# Antibody variants against the KH domain of Hek2

The target is the KH domain of heterogeneous nuclear rnp K-like protein 2 from Vanderwaltozyma polyspora: SVTQRLLLSLKEAAKIIGTKGTKIQKVRDDNNVKIGISERKERCSDRILICTGSIEDVSNAIGDI

The starting antibody Fv, numbered sequentially along its heavy (H:) and light (L:) chains, with unprefixed residues below belonging to the target: VH: EVQLQQSGAELVKPGASVKLSCTASGFTITYSAIHWVKQRPEQGLEWIGRINLFEGNIRYDPKFQGKATITADTSSNSAYLQVSSLTSEDTAVYYCARLDLAFDTIDYWGQGTSVTVSS VL: DIQMTQTTSSLSASLGDRVTISCRASQDIREILNWYQQKPDGTVKLLIYYADKLESGVPSRFSGSGSGTDYSLTISNLEQEDVATYFCQQGDIYPFTFGGGTKLEIK

Predicted complex (target, then binder):
Amino acid sequence: SVTQRLLLSLKEAAKIIGTKGTKIQKVRDDNNVKIGISERKERCSDRILICTGSIEDVSNAIGDI
Amino acid sequence: EVQLQQSGAELVKPGASVKLSCTASGFTITYSAIHWVKQRPEQGLEWIGRINLFEGNIRYDPKFQGKATITADTSSNSAYLQVSSLTSEDTAVYYCARLDLAFDTIDYWGQGTSVTVSS
Amino acid sequence: DIQMTQTTSSLSASLGDRVTISCRASQDIREILNWYQQKPDGTVKLLIYYADKLESGVPSRFSGSGSGTDYSLTISNLEQEDVATYFCQQGDIYPFTFGGGTKLEIK
Repeated sequence: SVTQRLLLSLKEAAKIIGTKGTKIQKVRDDNNVKIGISERKERCSDRILICTGSIEDVSNAIGDI
Repeated sequence: EVQLQQSGAELVKPGASVKLSCTASGFTITYSAIHWVKQRPEQGLEWIGRINLFEGNIRYDPKFQGKATITADTSSNSAYLQVSSLTSEDTAVYYCARLDLAFDTIDYWGQGTSVTVSS
Repeated sequence: DIQMTQTTSSLSASLGDRVTISCRASQDIREILNWYQQKPDGTVKLLIYYADKLESGVPSRFSGSGSGTDYSLTISNLEQEDVATYFCQQGDIYPFTFGGGTKLEIK
């Protein structure tokens, strides 16, 4: 089991999450990973994506994004 | 369909505590933040705080520190707000609401729970 | 804390009118400004997010504009169902804060 962290802009995070969270939920389901995005830090526009699973599953999840 | 269903109206005595519930359907709270907002009669909306279940942290407006306690239970897909040491100033409608992480925007609100503190 | 000011507390207009509701922040909120509609029964719905983006399912007669500290909500072609109180809210810095609300009535 591995955990990958990615630094994202607000625009990148919005694209990955999708309308009402539907895109990220699909990535979660399709790849059998625990994946989420941190809330925006105060006075900072960067977000952190956190993905946990097997090396193969995490790699596939990142590719879907 | 995304919904937040809140518990029913409360009539409580000064000095007591009340615990309000907010149950989500159409999404899991595990990857979400649930916010609580207070509205007194003829007054505006006040943000109380929120629980972020993905990151596992809670934040309160300092005005509500020690007055309000936010908890959650992922197995019942529910969040809770406890308001303690009730006074007439706590008479209000309390809303729970979901934050859409894509836009950091509160997008769905529960129907509200009316709490009346009477002597 | 960021203070949000809606100087107009109530507003009366006729069916078919266009109205504009103003909201001012005490500091730059980088367009992280939302508009909410609260119906008389207490139901609250998101109308506009990020100052000018229309929430899914909200009629296009609602629009938002503004930047920096000054924002507005415009409702065109007023309908009876628009009777409500309208709140702005900044989401830039915790604690989140709301304007005092503008109550819209149809005369």

All structures and binding changes here are computational predictions, not observations.

## What follows from glutamine in place of H:Tyr31 and glycine in place of H:Ala102?

This variant is predicted to bind worse, so the starting design remains the template, the best so far. The tyrosine packs against Arg28 and Ile35, the alanine against helical Ala14 and Ile17. Losing nonpolar surface may matter, but the variant cannot be placed reliably.

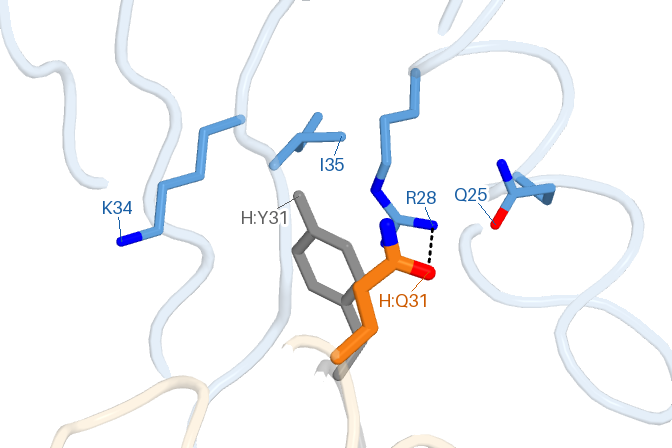
Glutamine (orange) in place of H:Tyr31 (gray), near target Arg28 and Ile35 (blue). In every panel, a dashed line is a polar contact in that particular model; some don't hold up in repeat predictions, and the text doesn't count them.

## What about arginine in place of H:Tyr31 and glycine in place of H:Asp104?

The pair is predicted to be very damaging and is dropped. Glycine cannot keep the aspartate's salt bridges to Arg40 and Arg47, and the new arginine might repel Arg28, though the binding position is uncertain.

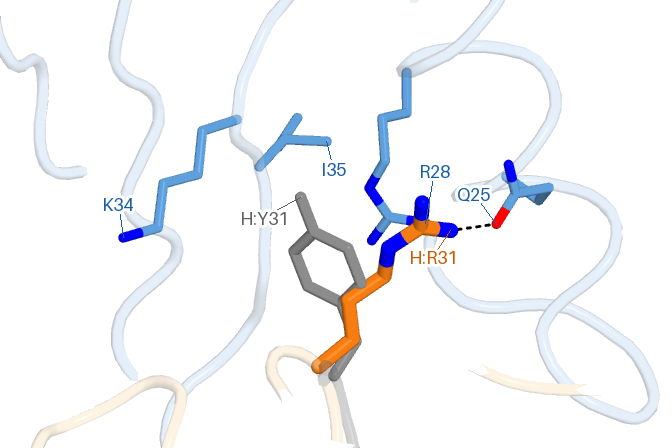
Arginine in place of H:Tyr31, near Arg28 and Lys34.

## How do serine in place of H:Thr105 and glutamate in place of L:Ile93 fare?

They are predicted to be advantageous, and this variant becomes the template. Neither threonine nor serine steadily touches the target. The isoleucine grazes Glu42 and Arg43, the glutamate only Arg43. Opposite charges may help, as may H:Arg98 no longer crowding Lys20, but these contacts explain little.

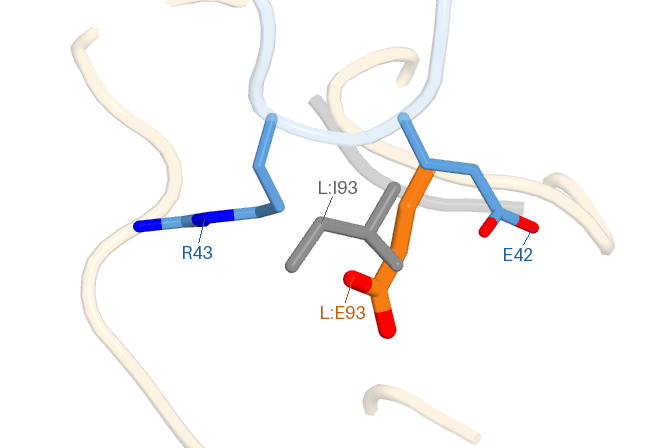
Glutamate in place of L:Ile93, near Glu42 and Arg43.

## What comes of alanine in place of H:Phe54, proline in place of H:Asp104 and arginine in place of L:Glu55?

Predicted binding is far worse, with no dependable structure, and the template stays. The mutations remove a ring lying across strand residues Ile35, Gly36, Ile37 and Ile50, plus the acids paired with Arg40 and Lys20.

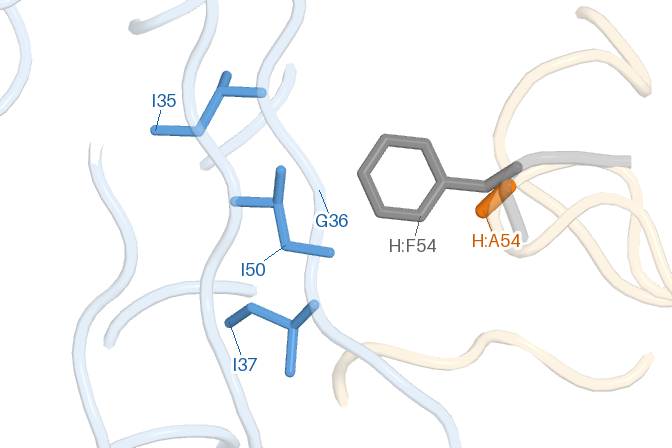
Alanine in place of H:Phe54, overlaid on the template's pose near Ile35, Ile37 and Ile50.

## And aspartate in place of H:Asn52, leucine in place of H:Glu55 and phenylalanine in place of L:Ile32?

These are predicted to be tolerated, without gain, so the template stands. The asparagine's hydrogen bond to Glu39 disappears. Leucine trades a backbone hydrogen bond and charge repulsion at Glu39 for packing, while phenylalanine settles against Leu10 and Arg40. Gains and losses may cancel.

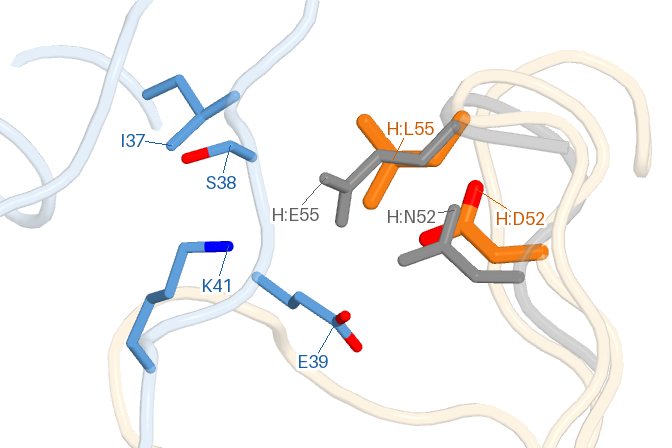
Leucine in place of H:Glu55 and aspartate in place of H:Asn52, near Ser38 and Glu39.

## What happens with isoleucine in place of H:Tyr31, alanine in place of H:Arg98 and tyrosine in place of H:Leu99?

The variant is far inferior by the score and is discarded. H:Arg98 and H:Leu99 only brush the target, so suspicion falls on the lost H:Tyr31 packing or a reshaped loop; the model is too uncertain to decide.

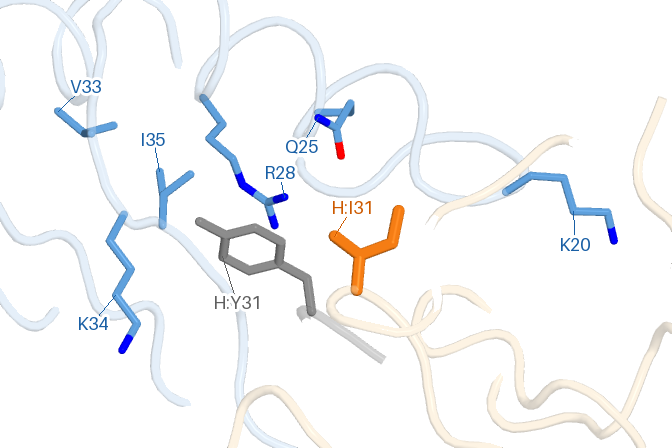
Isoleucine in place of H:Tyr31, near Arg28 and Ile35.

## How about tryptophan in place of H:Tyr31, leucine in place of H:Phe54 and tyrosine in place of L:Ile32?

Binding is predicted to be worse, leaving the template unchanged. Tryptophan rests on Lys34 instead of Arg28 and Ile35, and leucine misses Ile35 and Ile50. The new tyrosine's packing on Arg40 apparently cannot make up for poorer coverage of the strands.

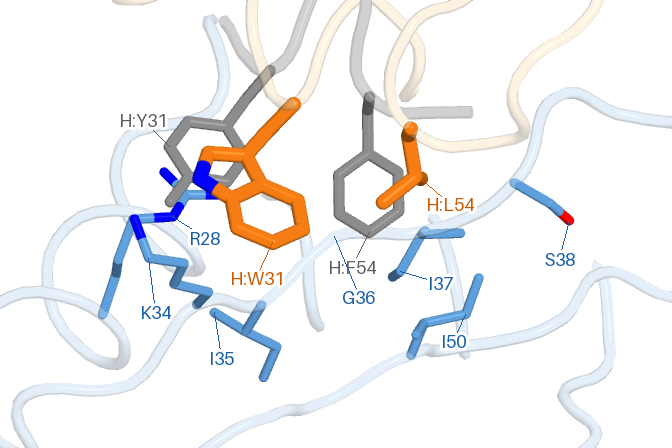
Leucine in place of H:Phe54 and tryptophan in place of H:Tyr31, near Lys34, Ile35 and Ile50.

## What do isoleucine in place of H:Tyr31, aspartate in place of H:Tyr108 and glutamate in place of L:Arg30 do?

Together they are predicted to be harmful and are not kept. Aspartate swaps packing on Lys20 for a salt bridge, and glutamate removes repulsion near Arg40 and Arg43. But packing on Arg43 is lost, and isoleucine leaves Arg28 and Ile35 for Gly21, which may outweigh the better charge match.

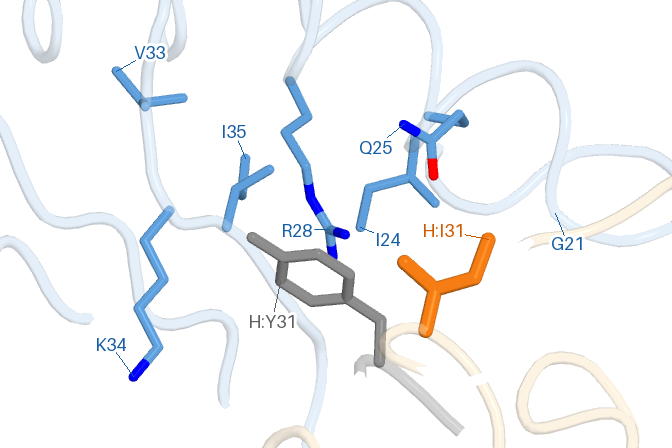
Isoleucine in place of H:Tyr31, near Gly21, Arg28 and Ile35.

## What of valine in place of H:Asp107, tyrosine in place of L:Glu55 and glutamine in place of L:Asp92?

This variant is predicted to bind far better and becomes the template. The salt bridges to Lys20 vanish, and glutamine packs on Arg43 where aspartate paired with Arg40 and Arg43. Meanwhile H:Asp104 bridges to Arg47, H:Leu101 reaches Ile37, and L:Arg30 bonds to the Cys44 backbone. Shedding acids that are costly to strip of water may help, though no mutation can be singled out.

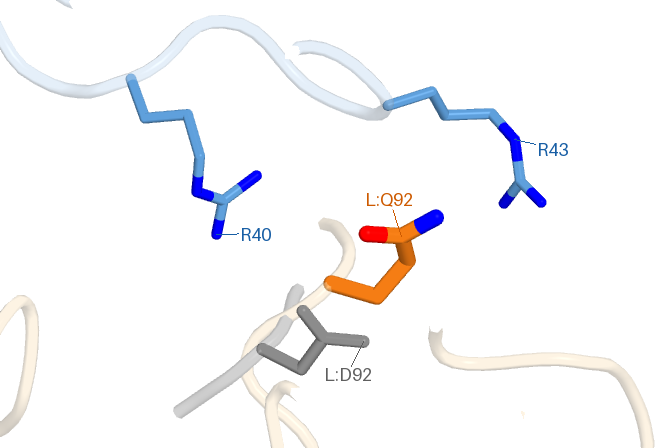
Glutamine in place of L:Asp92, near Arg40 and Arg43.

## Where do glycine in place of H:Phe54, lysine in place of H:Leu101 and tryptophan in place of L:Gln92 lead?

To much worse predicted binding, so the template holds. Tryptophan adds contacts with Cys44 and the Arg43 backbone, but glycine abandons the strands and lysine loses Ile37. The antibody shifts and H:Tyr31 loses its packing, suggesting that the hydrophobic contacts anchor it.

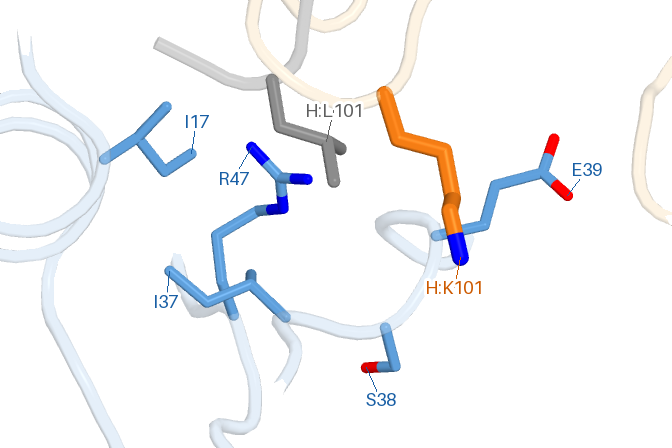
Lysine in place of H:Leu101, near Ile37, Glu39 and Arg47.

## What results from tyrosine in place of H:Phe103, phenylalanine in place of L:Tyr50 and lysine in place of L:Glu93?

The set is predicted to be very harmful and is dropped. The ring swaps change little at Leu10. Lysine, however, forfeits the salt bridge that L:Glu93 now makes with Arg43, and the H:Arg59 bridge to Glu42 also breaks, plausibly loosening the hold on this target loop.

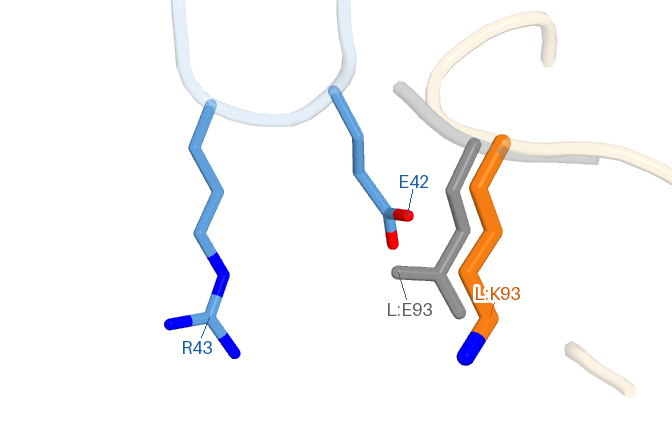
Lysine in place of L:Glu93, near Glu42 and Arg43.

## How do glutamate in place of H:Arg50, histidine in place of H:Phe54 and arginine in place of L:Ile32 perform?

They are far inferior by the score, and the template remains. No trustworthy arrangement emerges. In the template's geometry, glutamate would repel Glu39, arginine would repel Arg40, and a polar ring would face isoleucines.

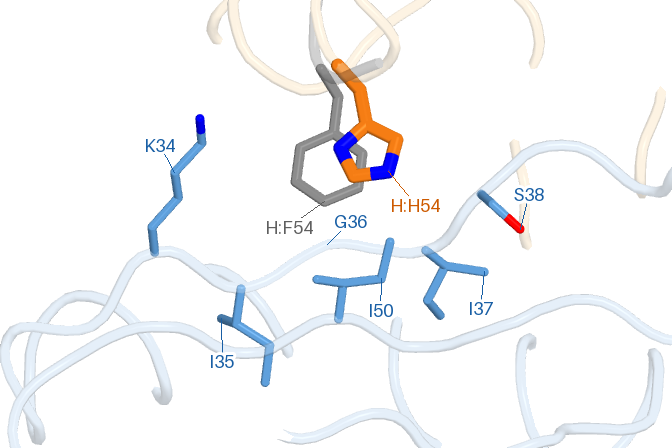
Histidine in place of H:Phe54, overlaid on the template's pose near Ile35, Ile37 and Ile50.

## What about aspartate in place of H:Tyr31 and alanine in place of H:Asp104?

Predicted binding is much worse, so neither is kept. Aspartate might pair with Arg28 or Lys34 but lacks the ring that covers them, and alanine cannot bridge to Arg40 and Arg47. The variant's own contacts are unresolved.

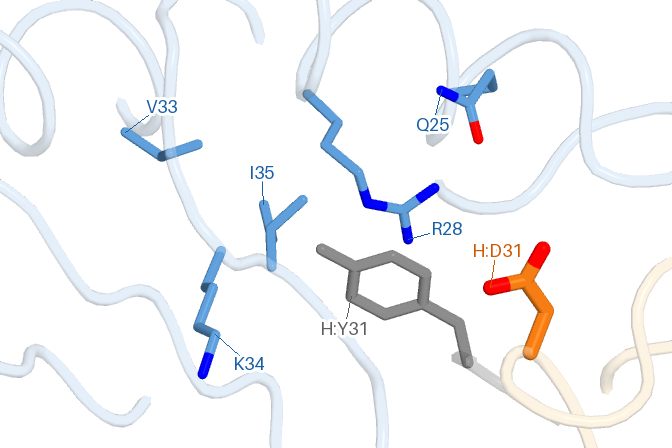
Aspartate in place of H:Tyr31, near Arg28, Lys34 and Ile35.

## And tyrosine in place of both H:Arg59 and L:Gly91?

This variant is predicted to bind worse and is set aside. L:Tyr91 retains the backbone hydrogen bond to Arg40, but the H:Arg59 bridge to Glu42 goes, as do the L:Arg30 bonds to Cys44 and Ser45. Lost charge or added bulk could be responsible.

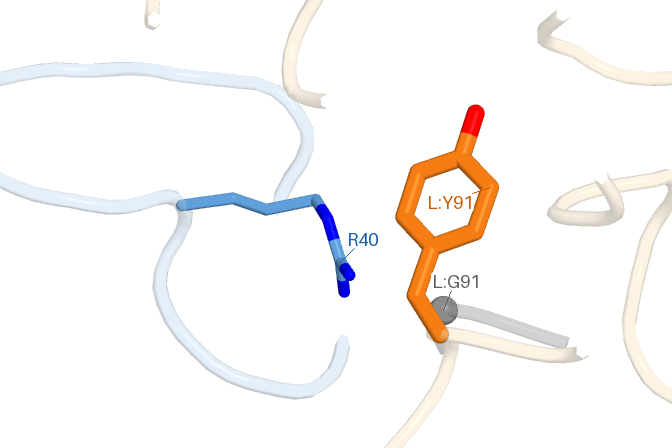
Tyrosine in place of L:Gly91, near Arg40.

## What follows from glutamate in place of L:Asp28, isoleucine in place of L:Tyr50 and lysine in place of L:Glu93?

The combination is predicted to be damaging, and the template stays. Isoleucine still packs on Leu10, and the aspartate only skims Arg43 to begin with. Again lysine accompanies broken salt bridges to Arg43 and Glu42, making it the likeliest cause.

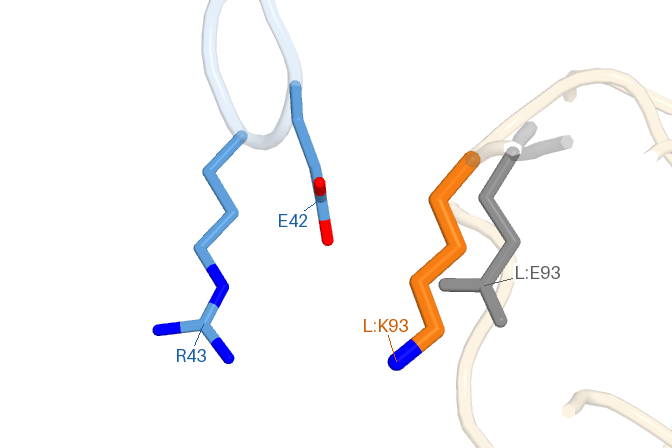
Lysine in place of L:Glu93, beside Glu42 and Arg43.

## What comes of glutamate in place of L:Arg30, aspartate in place of L:Gln92 and leucine in place of L:Tyr94?

The variant is far inferior by the score and is discarded. Aspartate regains its bridges to Arg40 and Arg43, but H:Asp104 loses Arg40, perhaps through competition. Glutamate gives up hydrogen bonds to Cys44 and Ser45, and leucine those to Glu39 and Glu42.

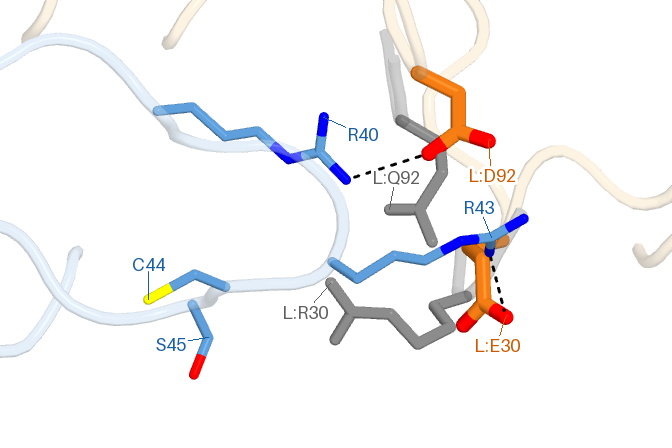
Glutamate in place of L:Arg30 and aspartate in place of L:Gln92, near Arg40, Arg43 and Ser45.

## How about histidine in place of H:Glu55, glutamate in place of L:Asp28 and aspartate in place of L:Ile32?

These are predicted to be strongly damaging and are not adopted. H:Glu55 bonds to the Glu39 backbone, and L:Ile32 packs on Arg40. Disturbing either may hurt, but without a credible complex the cause is unclear.

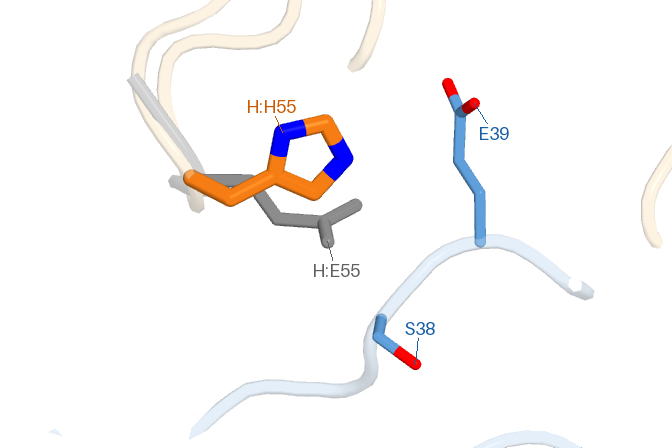
Histidine in place of H:Glu55, overlaid on the template's pose near Ser38 and Glu39.

## What happens with glycine in place of H:Arg50, asparagine in place of H:Ala102 and tryptophan in place of L:Arg30?

Binding is predicted to be far worse, and the template is retained. Asparagine trades Ala14 packing for a bond to the Gly18 backbone. Glycine loses the Glu39 salt bridge, and tryptophan keeps Arg43 packing without the Cys44 and Ser45 bonds, probably weakening the polar network around that loop.

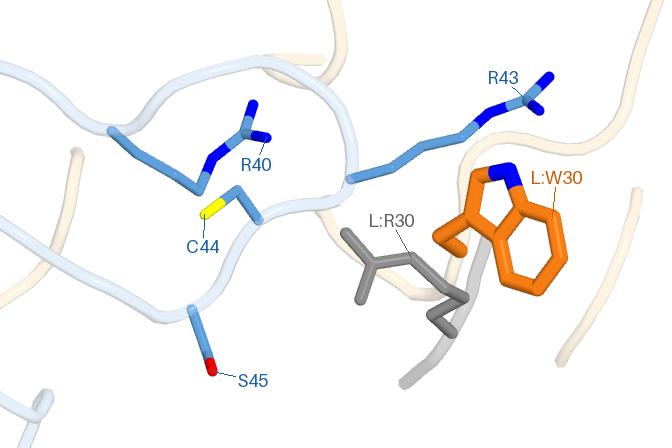
Tryptophan in place of L:Arg30, near Arg43, Cys44 and Ser45.

## What does this target want from a binder?

The best design carries H:Ser105, H:Val107, L:Tyr55, L:Gln92 and L:Glu93. It is predicted to bind far better than the start, with a moderately confident interface: VH: EVQLQQSGAELVKPGASVKLSCTASGFTITYSAIHWVKQRPEQGLEWIGRINLFEGNIRYDPKFQGKATITADTSSNSAYLQVSSLTSEDTAVYYCARLDLAFDSIVYWGQGTSVTVSS VL: DIQMTQTTSSLSASLGDRVTISCRASQDIREILNWYQQKPDGTVKLLIYYADKLYSGVPSRFSGSGSGTDYSLTISNLEQEDVATYFCQQGQEYPFTFGGGTKLEIK

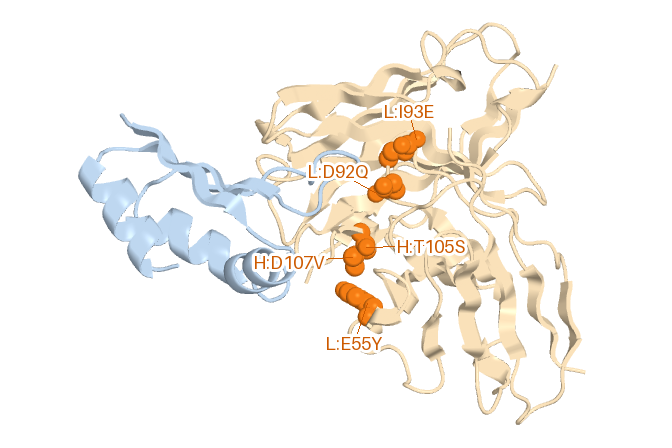
The final complex, with the target pale blue, the antibody pale orange and mutated side chains as orange spheres.

Since mutations come in groups, individual preferences are inferences. The predictions favor aromatic rings at H:Tyr31 and H:Phe54 over Arg28 and the strand isoleucines, supported by nonpolar H:Leu101 on Ile37 and small H:Ala102 on Ala14 and Ile17.

Around the charged loop, they favor arginines at H:50 and H:59 for Glu39 and Glu42, aspartate at H:104 for Arg40 and Arg47, and glutamate at L:93 for Arg43. L:Arg30 and L:Tyr94 supply hydrogen bonds, and neutral glutamine suits L:92.

They disfavor replacing the anchoring rings, removing H:Asp104 or making L:93 positive. Nor do they reward adding acids wherever the target is basic: salt bridges to Lys20 appear dispensable.